Fitting a helical minibinder to a MerR-type protein

A tyrosine, the first of an adjacent pair, lay on a helix near the start of the target, offering a broad ring for packing and a hydroxyl for hydrogen bonding. The target was an HTH merR-type domain-containing protein from Pseudomonas, and the binder was a minibinder of 69 residues.

Target sequence: MKIGEVSKRTGVAASAIRYYEEQGLLEPSTRDANGYRHYAEAAVARLILVRDAQRLGFSLETIRGLFLQDGSCSKSLTIEQIDIRMDEIRQIEANLAMQREGLLRLRHVLEESLRSGAPVVCASVHRAESYRPEQNMITRNALHGR

Starting binder: MSAALRRLRRRARSAAISREMLRQIESLFEEFDDDPDASPEEEENFIDFIDFLIQQDEQKQRRRLLRSQ

Modelled complex:
Amino acid sequence: MKIGEVSKRTGVAASAIRYYEEQGLLEPSTRDANGYRHYAEAAVARLILVRDAQRLGFSLETIRGLFLQDGSCSKSLTIEQIDIRMDEIRQIEANLAMQREGLLRLRHVLEESLRSGAPVVCASVHRAESYRPEQNMITRNALHGR
Amino acid sequence: MSAALRRLRRRARSAAISREMLRQIESLFEEFDDDPDASPEEEENFIDFIDFLIQQDEQKQRRRLLRSQ
Repeated sequence: MKIGEVSKRTGVAASAIRYYEEQGLLEPSTRDANGYRHYAEAAVARLILVRDAQRLGFSLETIRGLFLQDGSCSKSLTIEQIDIRMDEIRQIEANLAMQREGLLRLRHVLEESLRSGAPVVCASVHRAESYRPEQNMITRNALHGR
Repeated sequence: MSAALRRLRRRARSAAISREMLRQIESLFEEFDDDPDASPEEEENFIDFIDFLIQQDEQKQRRRLLRSQ
């Protein structure tokens, strides 16, 4: 398959296909008698996997690590990375929900202050938050002794 | 070139990415711009692809700085 056909079948721009090949994410193309690059069906299948994994938020480094020496994808490693990614997504969702609730309560406090003419006190702003931001932050002691 | 592509190209030029990555991204834009038959789907996928490259290299440069201590 020439690069133009691969691009149309996958929706991936030809320049991106060349970049993925350059990065070792695809099997190298071969040259035909006219010097045009040709990609095998296996390379097309891999390109679809790489494109889909990229859209799901996996890094190129992670994606590269999913392929075995024979060029096939490790199902068990992929499932492991999916579970890790799903856990990351759950944490992001919880944090965003906390932020949204905090903003809604802060807005309420400010609207009450504007309505009553009373100044906003720092303690009342803190108490209006629905969730403590520090509870989800990692600690800074990841390097023992640093 | 669409407004979205122009904004993305400007973002790449101001991003905290290596000069090598910026050169590659500029080449990718030029190659894409030379294809008059690009569909809206191909453009959307290309935008996602460039955004992905920028974010990847920004993270790589950040990790490099942290390792230098």

All structures and binding effects described here were computed, and none was measured. Each design was built on the best one so far, called the reference, and compared with it. The starting binder had no reliably predicted position on the target.

The first design combined p.Gln24Ile in the binder's second helix with p.Asn45Leu and p.Asp48Trp in its third, and computed binding stayed about level. Trading these polar side chains for hydrophobic ones still produced no dependable docking arrangement, so the starting binder remained the reference.

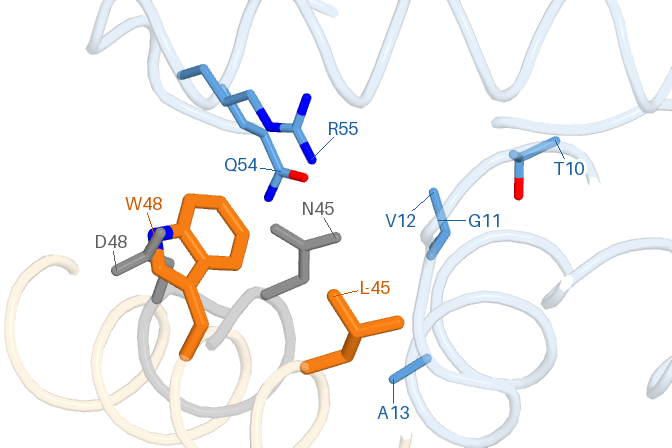
Substitutions p.Asn45Leu and p.Asp48Trp near target Thr10 to Ala13, Gln54 and Arg55, with old side chains gray, new ones orange and target residues blue. Only one of the repeated predictions is pictured each time, with dashes for its possible hydrogen bonds; the text counts only contacts that most of the models share.

With p.Phe52Met, in the third helix, computed binding went up sharply. The binder now took a defined position, with its Met52 against target Gln54 and Arg55. A slender, flexible methionine probably fitted where the rigid ring had not. This design became the reference.

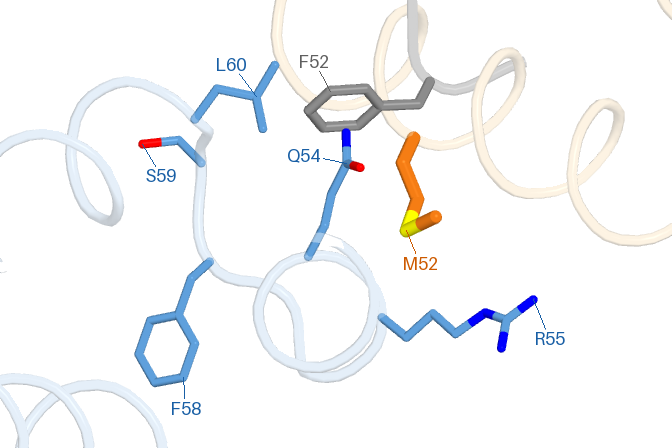
Substitution p.Phe52Met with target Gln54, Arg55, Phe58, Ser59 and Leu60.

One turn further along, p.Gln56His gave a better predicted binder and was kept. The glutamine had rested on target Ser59 and hydrogen-bonded to the backbone of Leu60. The histidine bonded to the backbone of target Gly57 instead and lay against both Phe58 and Ser59. Its ring, both flat and polar, plausibly suited this loop. As the binder shifted, its Glu41 reached target Gly11 and its Met52 left target Arg55.

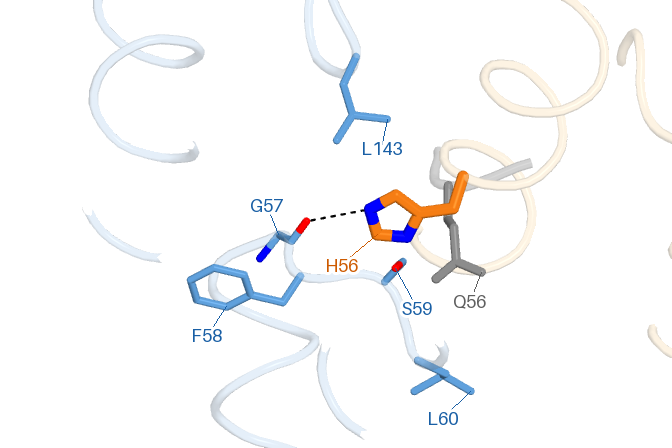
Substitution p.Gln56His with target Gly57 to Leu60 and Leu143.

The design carrying p.Leu53Gln scored below the reference. Binder Leu53 had leaned on target Tyr19, whereas the glutamine hydrogen-bonded to target Gln54. The binder moved, gaining contacts at target Arg55 and Glu88 but losing others at Lys8, Gly11 and Ala13. The new polar interactions apparently did not repay those losses, and the leucine stayed.

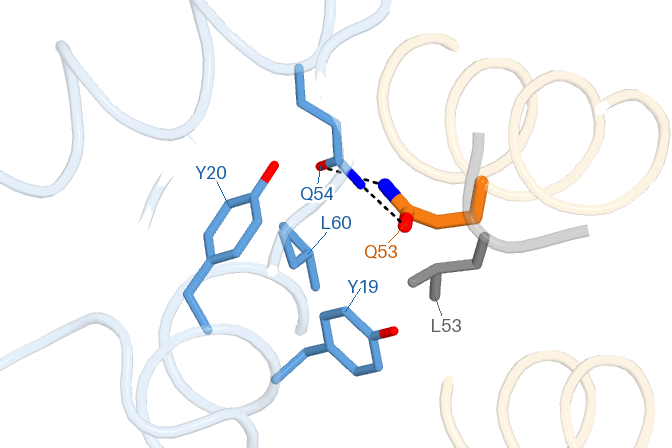
Substitution p.Leu53Gln with target Tyr19, Tyr20, Gln54 and Leu60.

Pairing p.Phe49Ile with p.Leu53Arg made a much poorer predicted binder, which could no longer be placed reliably. Binder Phe49 had nestled against target Ala16, Tyr19 and Tyr20, with binder Leu53 also on Tyr19. Removing the ring and adding a charge probably spoiled this nonpolar cluster, though the two effects could not be separated.

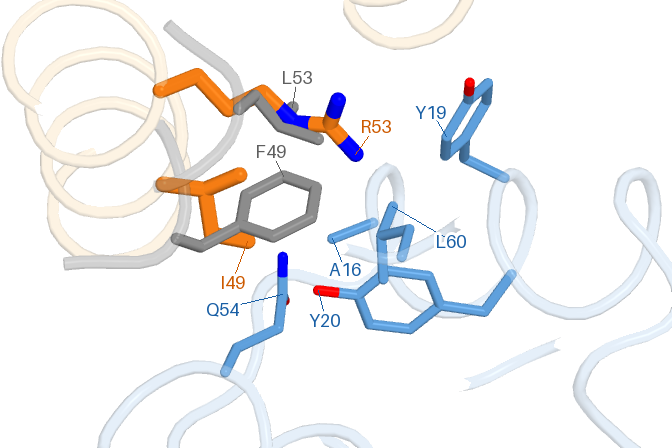
Substitutions p.Phe49Ile and p.Leu53Arg with target Ala16, Tyr19, Tyr20, Gln54 and Leu60.

In the first helix, p.Arg11Gln sent computed binding down. Neither side chain touched the target consistently, so direct contacts did not explain the result. The binder did move: its Leu28, Phe32 and Asp37 lost contacts with the target, while its Glu31, Asn45 and Phe46 gained some. The arginine was retained.

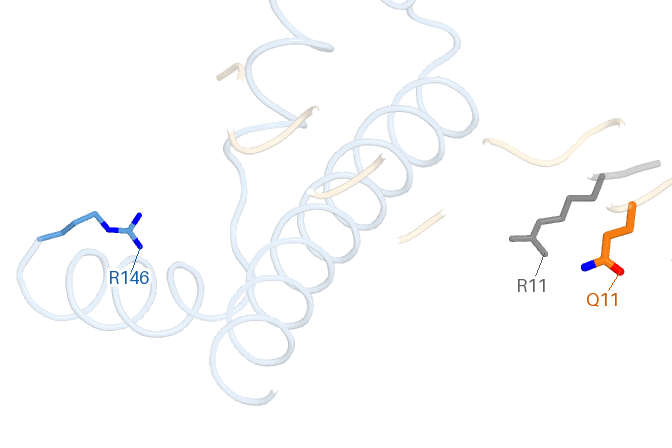
Substitution p.Arg11Gln with target Arg146.

Near the binder's C-terminus, p.Arg62Leu and p.Leu66Tyr together scored far below the reference. Binder Arg62 had only grazed target Asn141, and its replacement found no lasting partner. At position 66, previously free of the target, the tyrosine met target Asn95. The binder shifted, pulling its Gln24 and Leu28 off target Tyr19 and its Leu28 off Ser15. That loss probably outweighed the gains, which also included contacts at target Ala13 and Arg55.

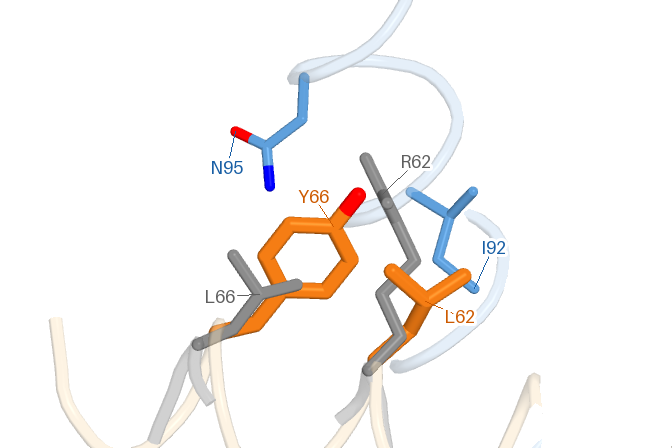
Substitutions p.Arg62Leu and p.Leu66Tyr with target Ile92 and Asn95, the old binder overlaid on the new pose.

Computed binding went up with p.Glu42Gln and p.Met52Ser, and both were carried forward. Binder Gln42 gave up the glutamate's salt bridge to target Lys8, but kept the hydrogen bond to Ser7 and the contact with Gly11, and added a bond to the Ser7 backbone. An amide can donate hydrogen bonds, which a carboxylate cannot. Binder Ser52 both touched and hydrogen-bonded to target Gln54, where methionine had simply rested on Gln54 and Gly57. The pose shifted, and the backbone of binder Asp37 let go of target Lys8. Either substitution, or both, could have supplied the gain.

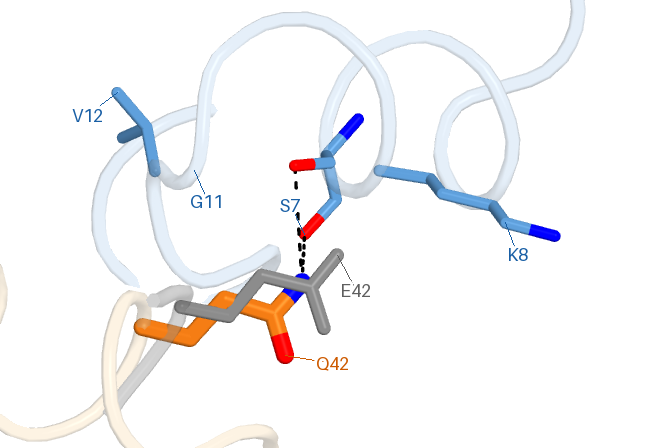
Substitution p.Glu42Gln with target Ser7, Lys8, Gly11 and Val12.

Shortening a side chain through p.Leu53Ala brought computed binding down steeply. Alanine did not reach target Tyr19 as leucine had, and neighbouring binder Ser52 lost its hydrogen bond to target Gln54. The leucine's bulk seemed both to cover the tyrosine and to steady this part of the interface.

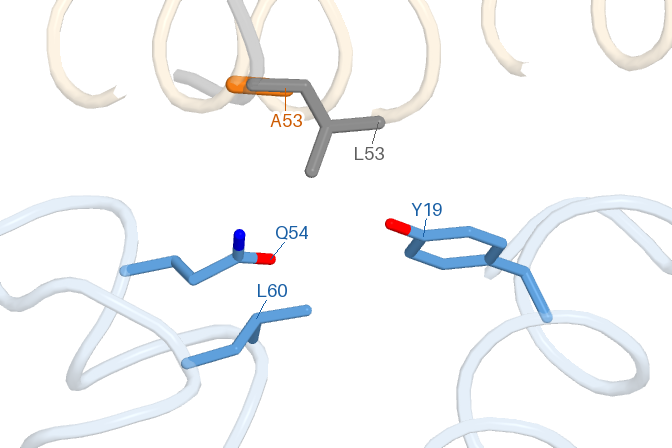
Substitution p.Leu53Ala with target Tyr19, Gln54 and Leu60.

The combination of p.Phe46Lys and p.Phe49His was a far poorer predicted binder, with no trustworthy pose. Binder Phe46 had covered target Ala13, and binder Phe49 had sat against target Ala16 and both tyrosines. A charged chain and a polar ring were presumably poor partners for that surface, although neither was tested alone.

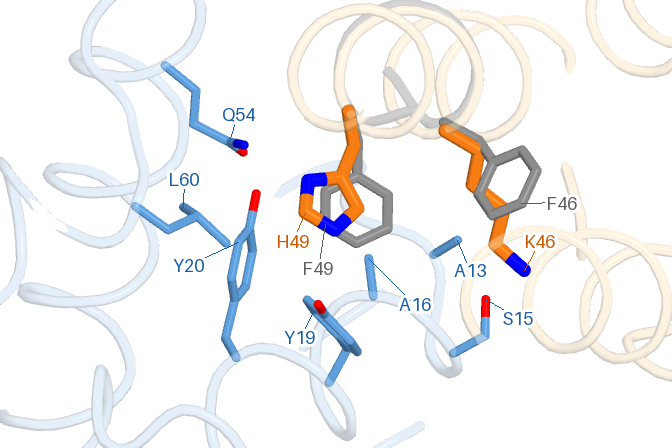
Substitutions p.Phe46Lys and p.Phe49His, laid onto the reference pose, with target Ala13, Ser15, Ala16, Tyr19, Tyr20, Gln54 and Leu60.

After p.Glu41Leu, computed binding was essentially unchanged. Leucine lay against target Gly11 just as glutamate had, suggesting that this contact did not depend on charge. The reference kept its glutamate.

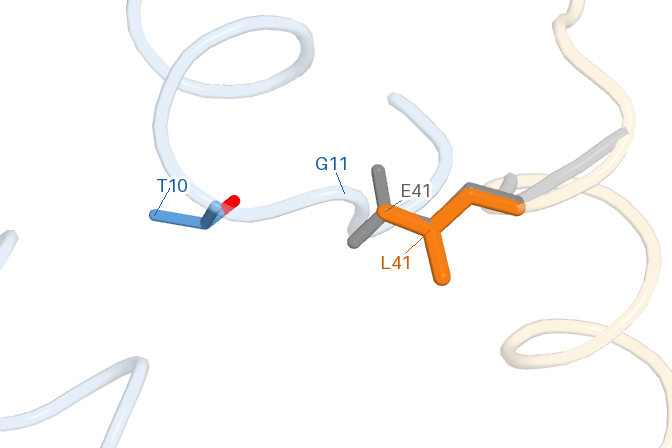
Substitution p.Glu41Leu with target Thr10 and Gly11.

The design with p.Leu53Lys scored well below the reference, by a wide margin. Like leucine, the lysine touched target Tyr19, and it even added a hydrogen bond to it, but binder Ser52 again lost its bond to target Gln54. Taken with the glutamine, arginine and alanine designs, this implied that reaching the tyrosine was not enough, and that the position needed leucine's branched, nonpolar bulk.

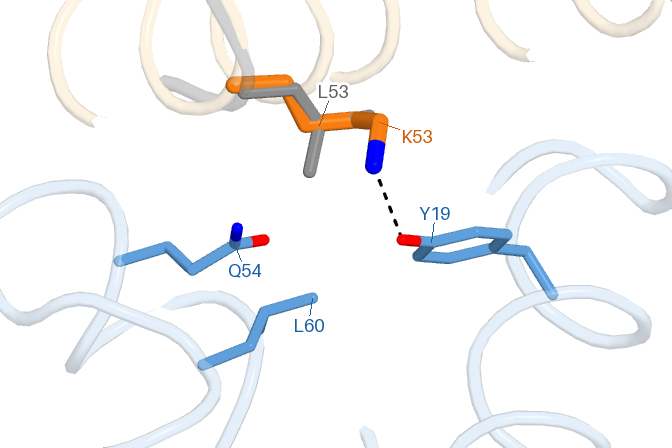
Substitution p.Leu53Lys with target Tyr19, Gln54 and Leu60.

Introducing p.Gln59Lys left the design scoring about even with the reference. The glutamine had had no regular partner, while the lysine formed a salt bridge with target Glu88. Exposed charge pairs often yield little, because water already satisfies both sides. The reference stayed as it was.

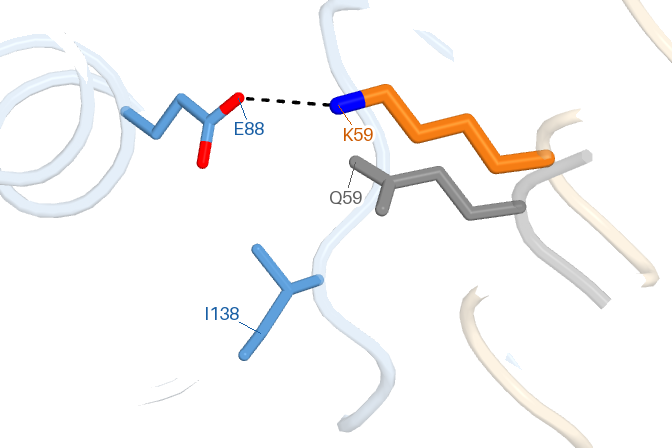
Substitution p.Gln59Lys with target Glu88 and Ile138.

With p.Gln24Phe, p.Ser52Arg and p.Glu58Ala, computed binding dropped heavily and the pose became uncertain. Binder Gln24 had touched and hydrogen-bonded to target Tyr19, binder Ser52 had done the same with target Gln54, and binder Glu58 had stayed clear. Phenylalanine could not supply that hydrogen bond, and arginine put bulk and positive charge near target Arg55. Both were plausible causes, but neither was isolated.

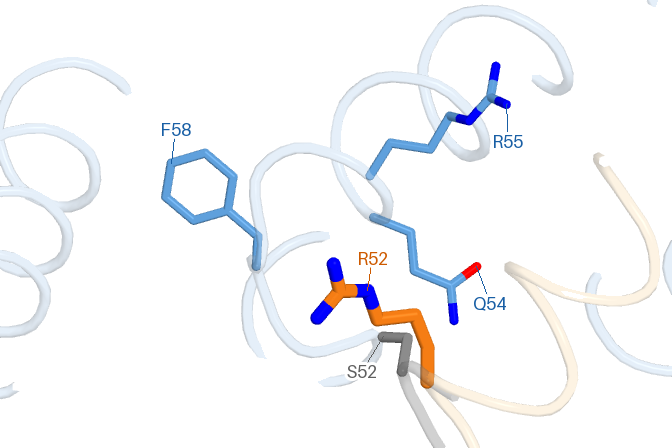
Substitution p.Ser52Arg with target Gln54, Arg55 and Phe58.

In the second helix, p.Phe32Leu gave a comparable predicted binder and was not adopted. The ring had rested on target Ala13, whereas leucine only brushed Ala13 and Ser15, and binder Phe46 also lost touch with Ala13. This edge of the interface seemed to tolerate looser packing.

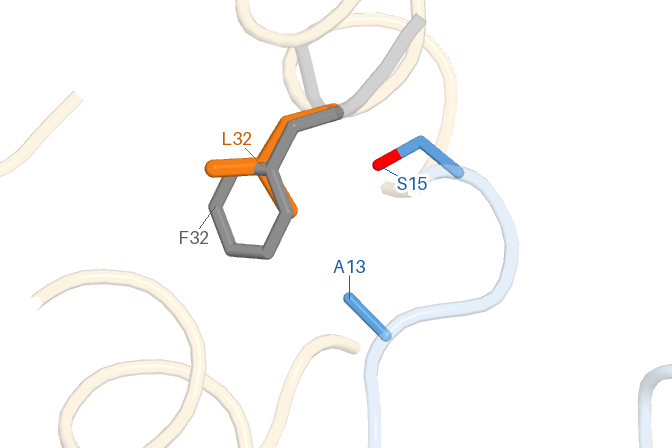
Substitution p.Phe32Leu with target Ala13 and Ser15.

A design joining p.Glu44Arg, p.Gln55Tyr and p.Gln59Lys scored above the reference and replaced it. None of the old side chains had engaged the target steadily, and binder Arg44 did not either. Binder Tyr55 skimmed target Arg85, binder Lys59 paired with target Glu88, and binder His56 gained a hydrogen bond to the backbone of target Ser59. Since the lysine alone had changed little, the gain probably needed at least one of its companions.

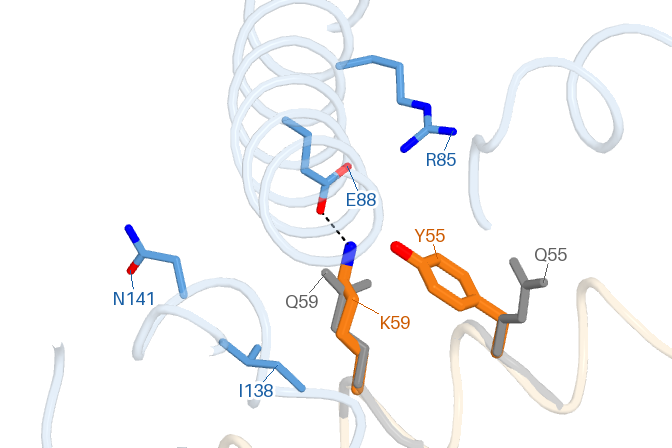
Substitutions p.Gln55Tyr and p.Gln59Lys with target Arg85, Glu88, Ile138 and Asn141.

Computed binding held steady with p.Asp48Glu and p.Asp51Glu, which were not kept. Either acid at binder position 48 formed a salt bridge with target Arg55, and neither at position 51 made a lasting contact. The long, flexible arginine could apparently accommodate both lengths.

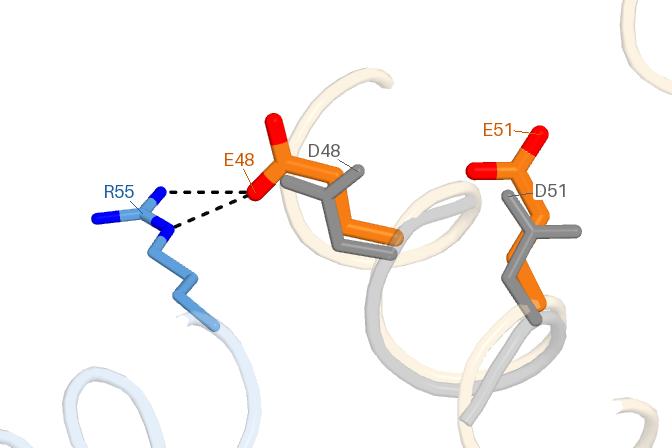
Substitutions p.Asp48Glu and p.Asp51Glu with target Arg55.

Combining p.Phe29Ile with p.Asp48Glu produced a similar predicted binder, so the reference stood. Binder position 29 stayed off the target before and after, and the salt bridge to target Arg55 survived. Binder Glu41 and Asn45 stopped lying against target Gly11, at little apparent cost.

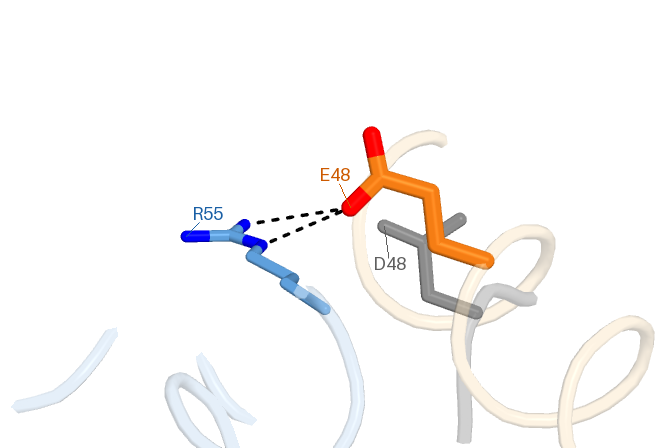
Substitution p.Asp48Glu with target Arg55.

The best design overall carried p.Glu42Gln, p.Glu44Arg, p.Phe52Ser, p.Gln55Tyr, p.Gln56His and p.Gln59Lys. It was a far better predicted binder than the start, with a confidently modelled interface.

Final binder: MSAALRRLRRRARSAAISREMLRQIESLFEEFDDDPDASPEQERNFIDFIDSLIYHDEKKQRRRLLRSQ

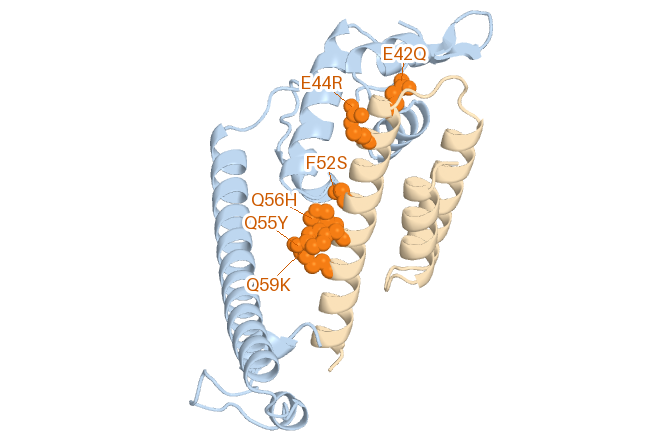
The whole final complex, with the target pale blue, the binder pale orange and side chains differing from the start shown as orange spheres.

The predictions favored a nonpolar centre built around target Tyr19. Binder Leu53 lay against target Tyr19 and Leu60, and binder Phe49 against target Ala16, Tyr19 and Tyr20. Leucine at 53 had the firmest support, while the case for phenylalanine at 49 came from combined substitutions. Binder Gln24 and Leu28 also met the tyrosine, and binder Phe32 and Phe46 covered target Ala13.

Around that centre, the predictions favored histidine at binder position 56 for the target's Gly57 to Ser59 loop, a small hydrogen-bonding serine at 52 for target Gln54, and glutamine at 42 for target Ser7, the last two tested only together. Either acid at binder position 48 suited target Arg55. Binder Glu31 paired with target Arg18 and binder Lys59 with target Glu88, though the latter bridge did little alone. The predictions argued against small, polar or charged residues at binder position 53, against phenylalanine and possibly arginine at 52, and against new peripheral contacts that came at the expense of those on target Tyr19.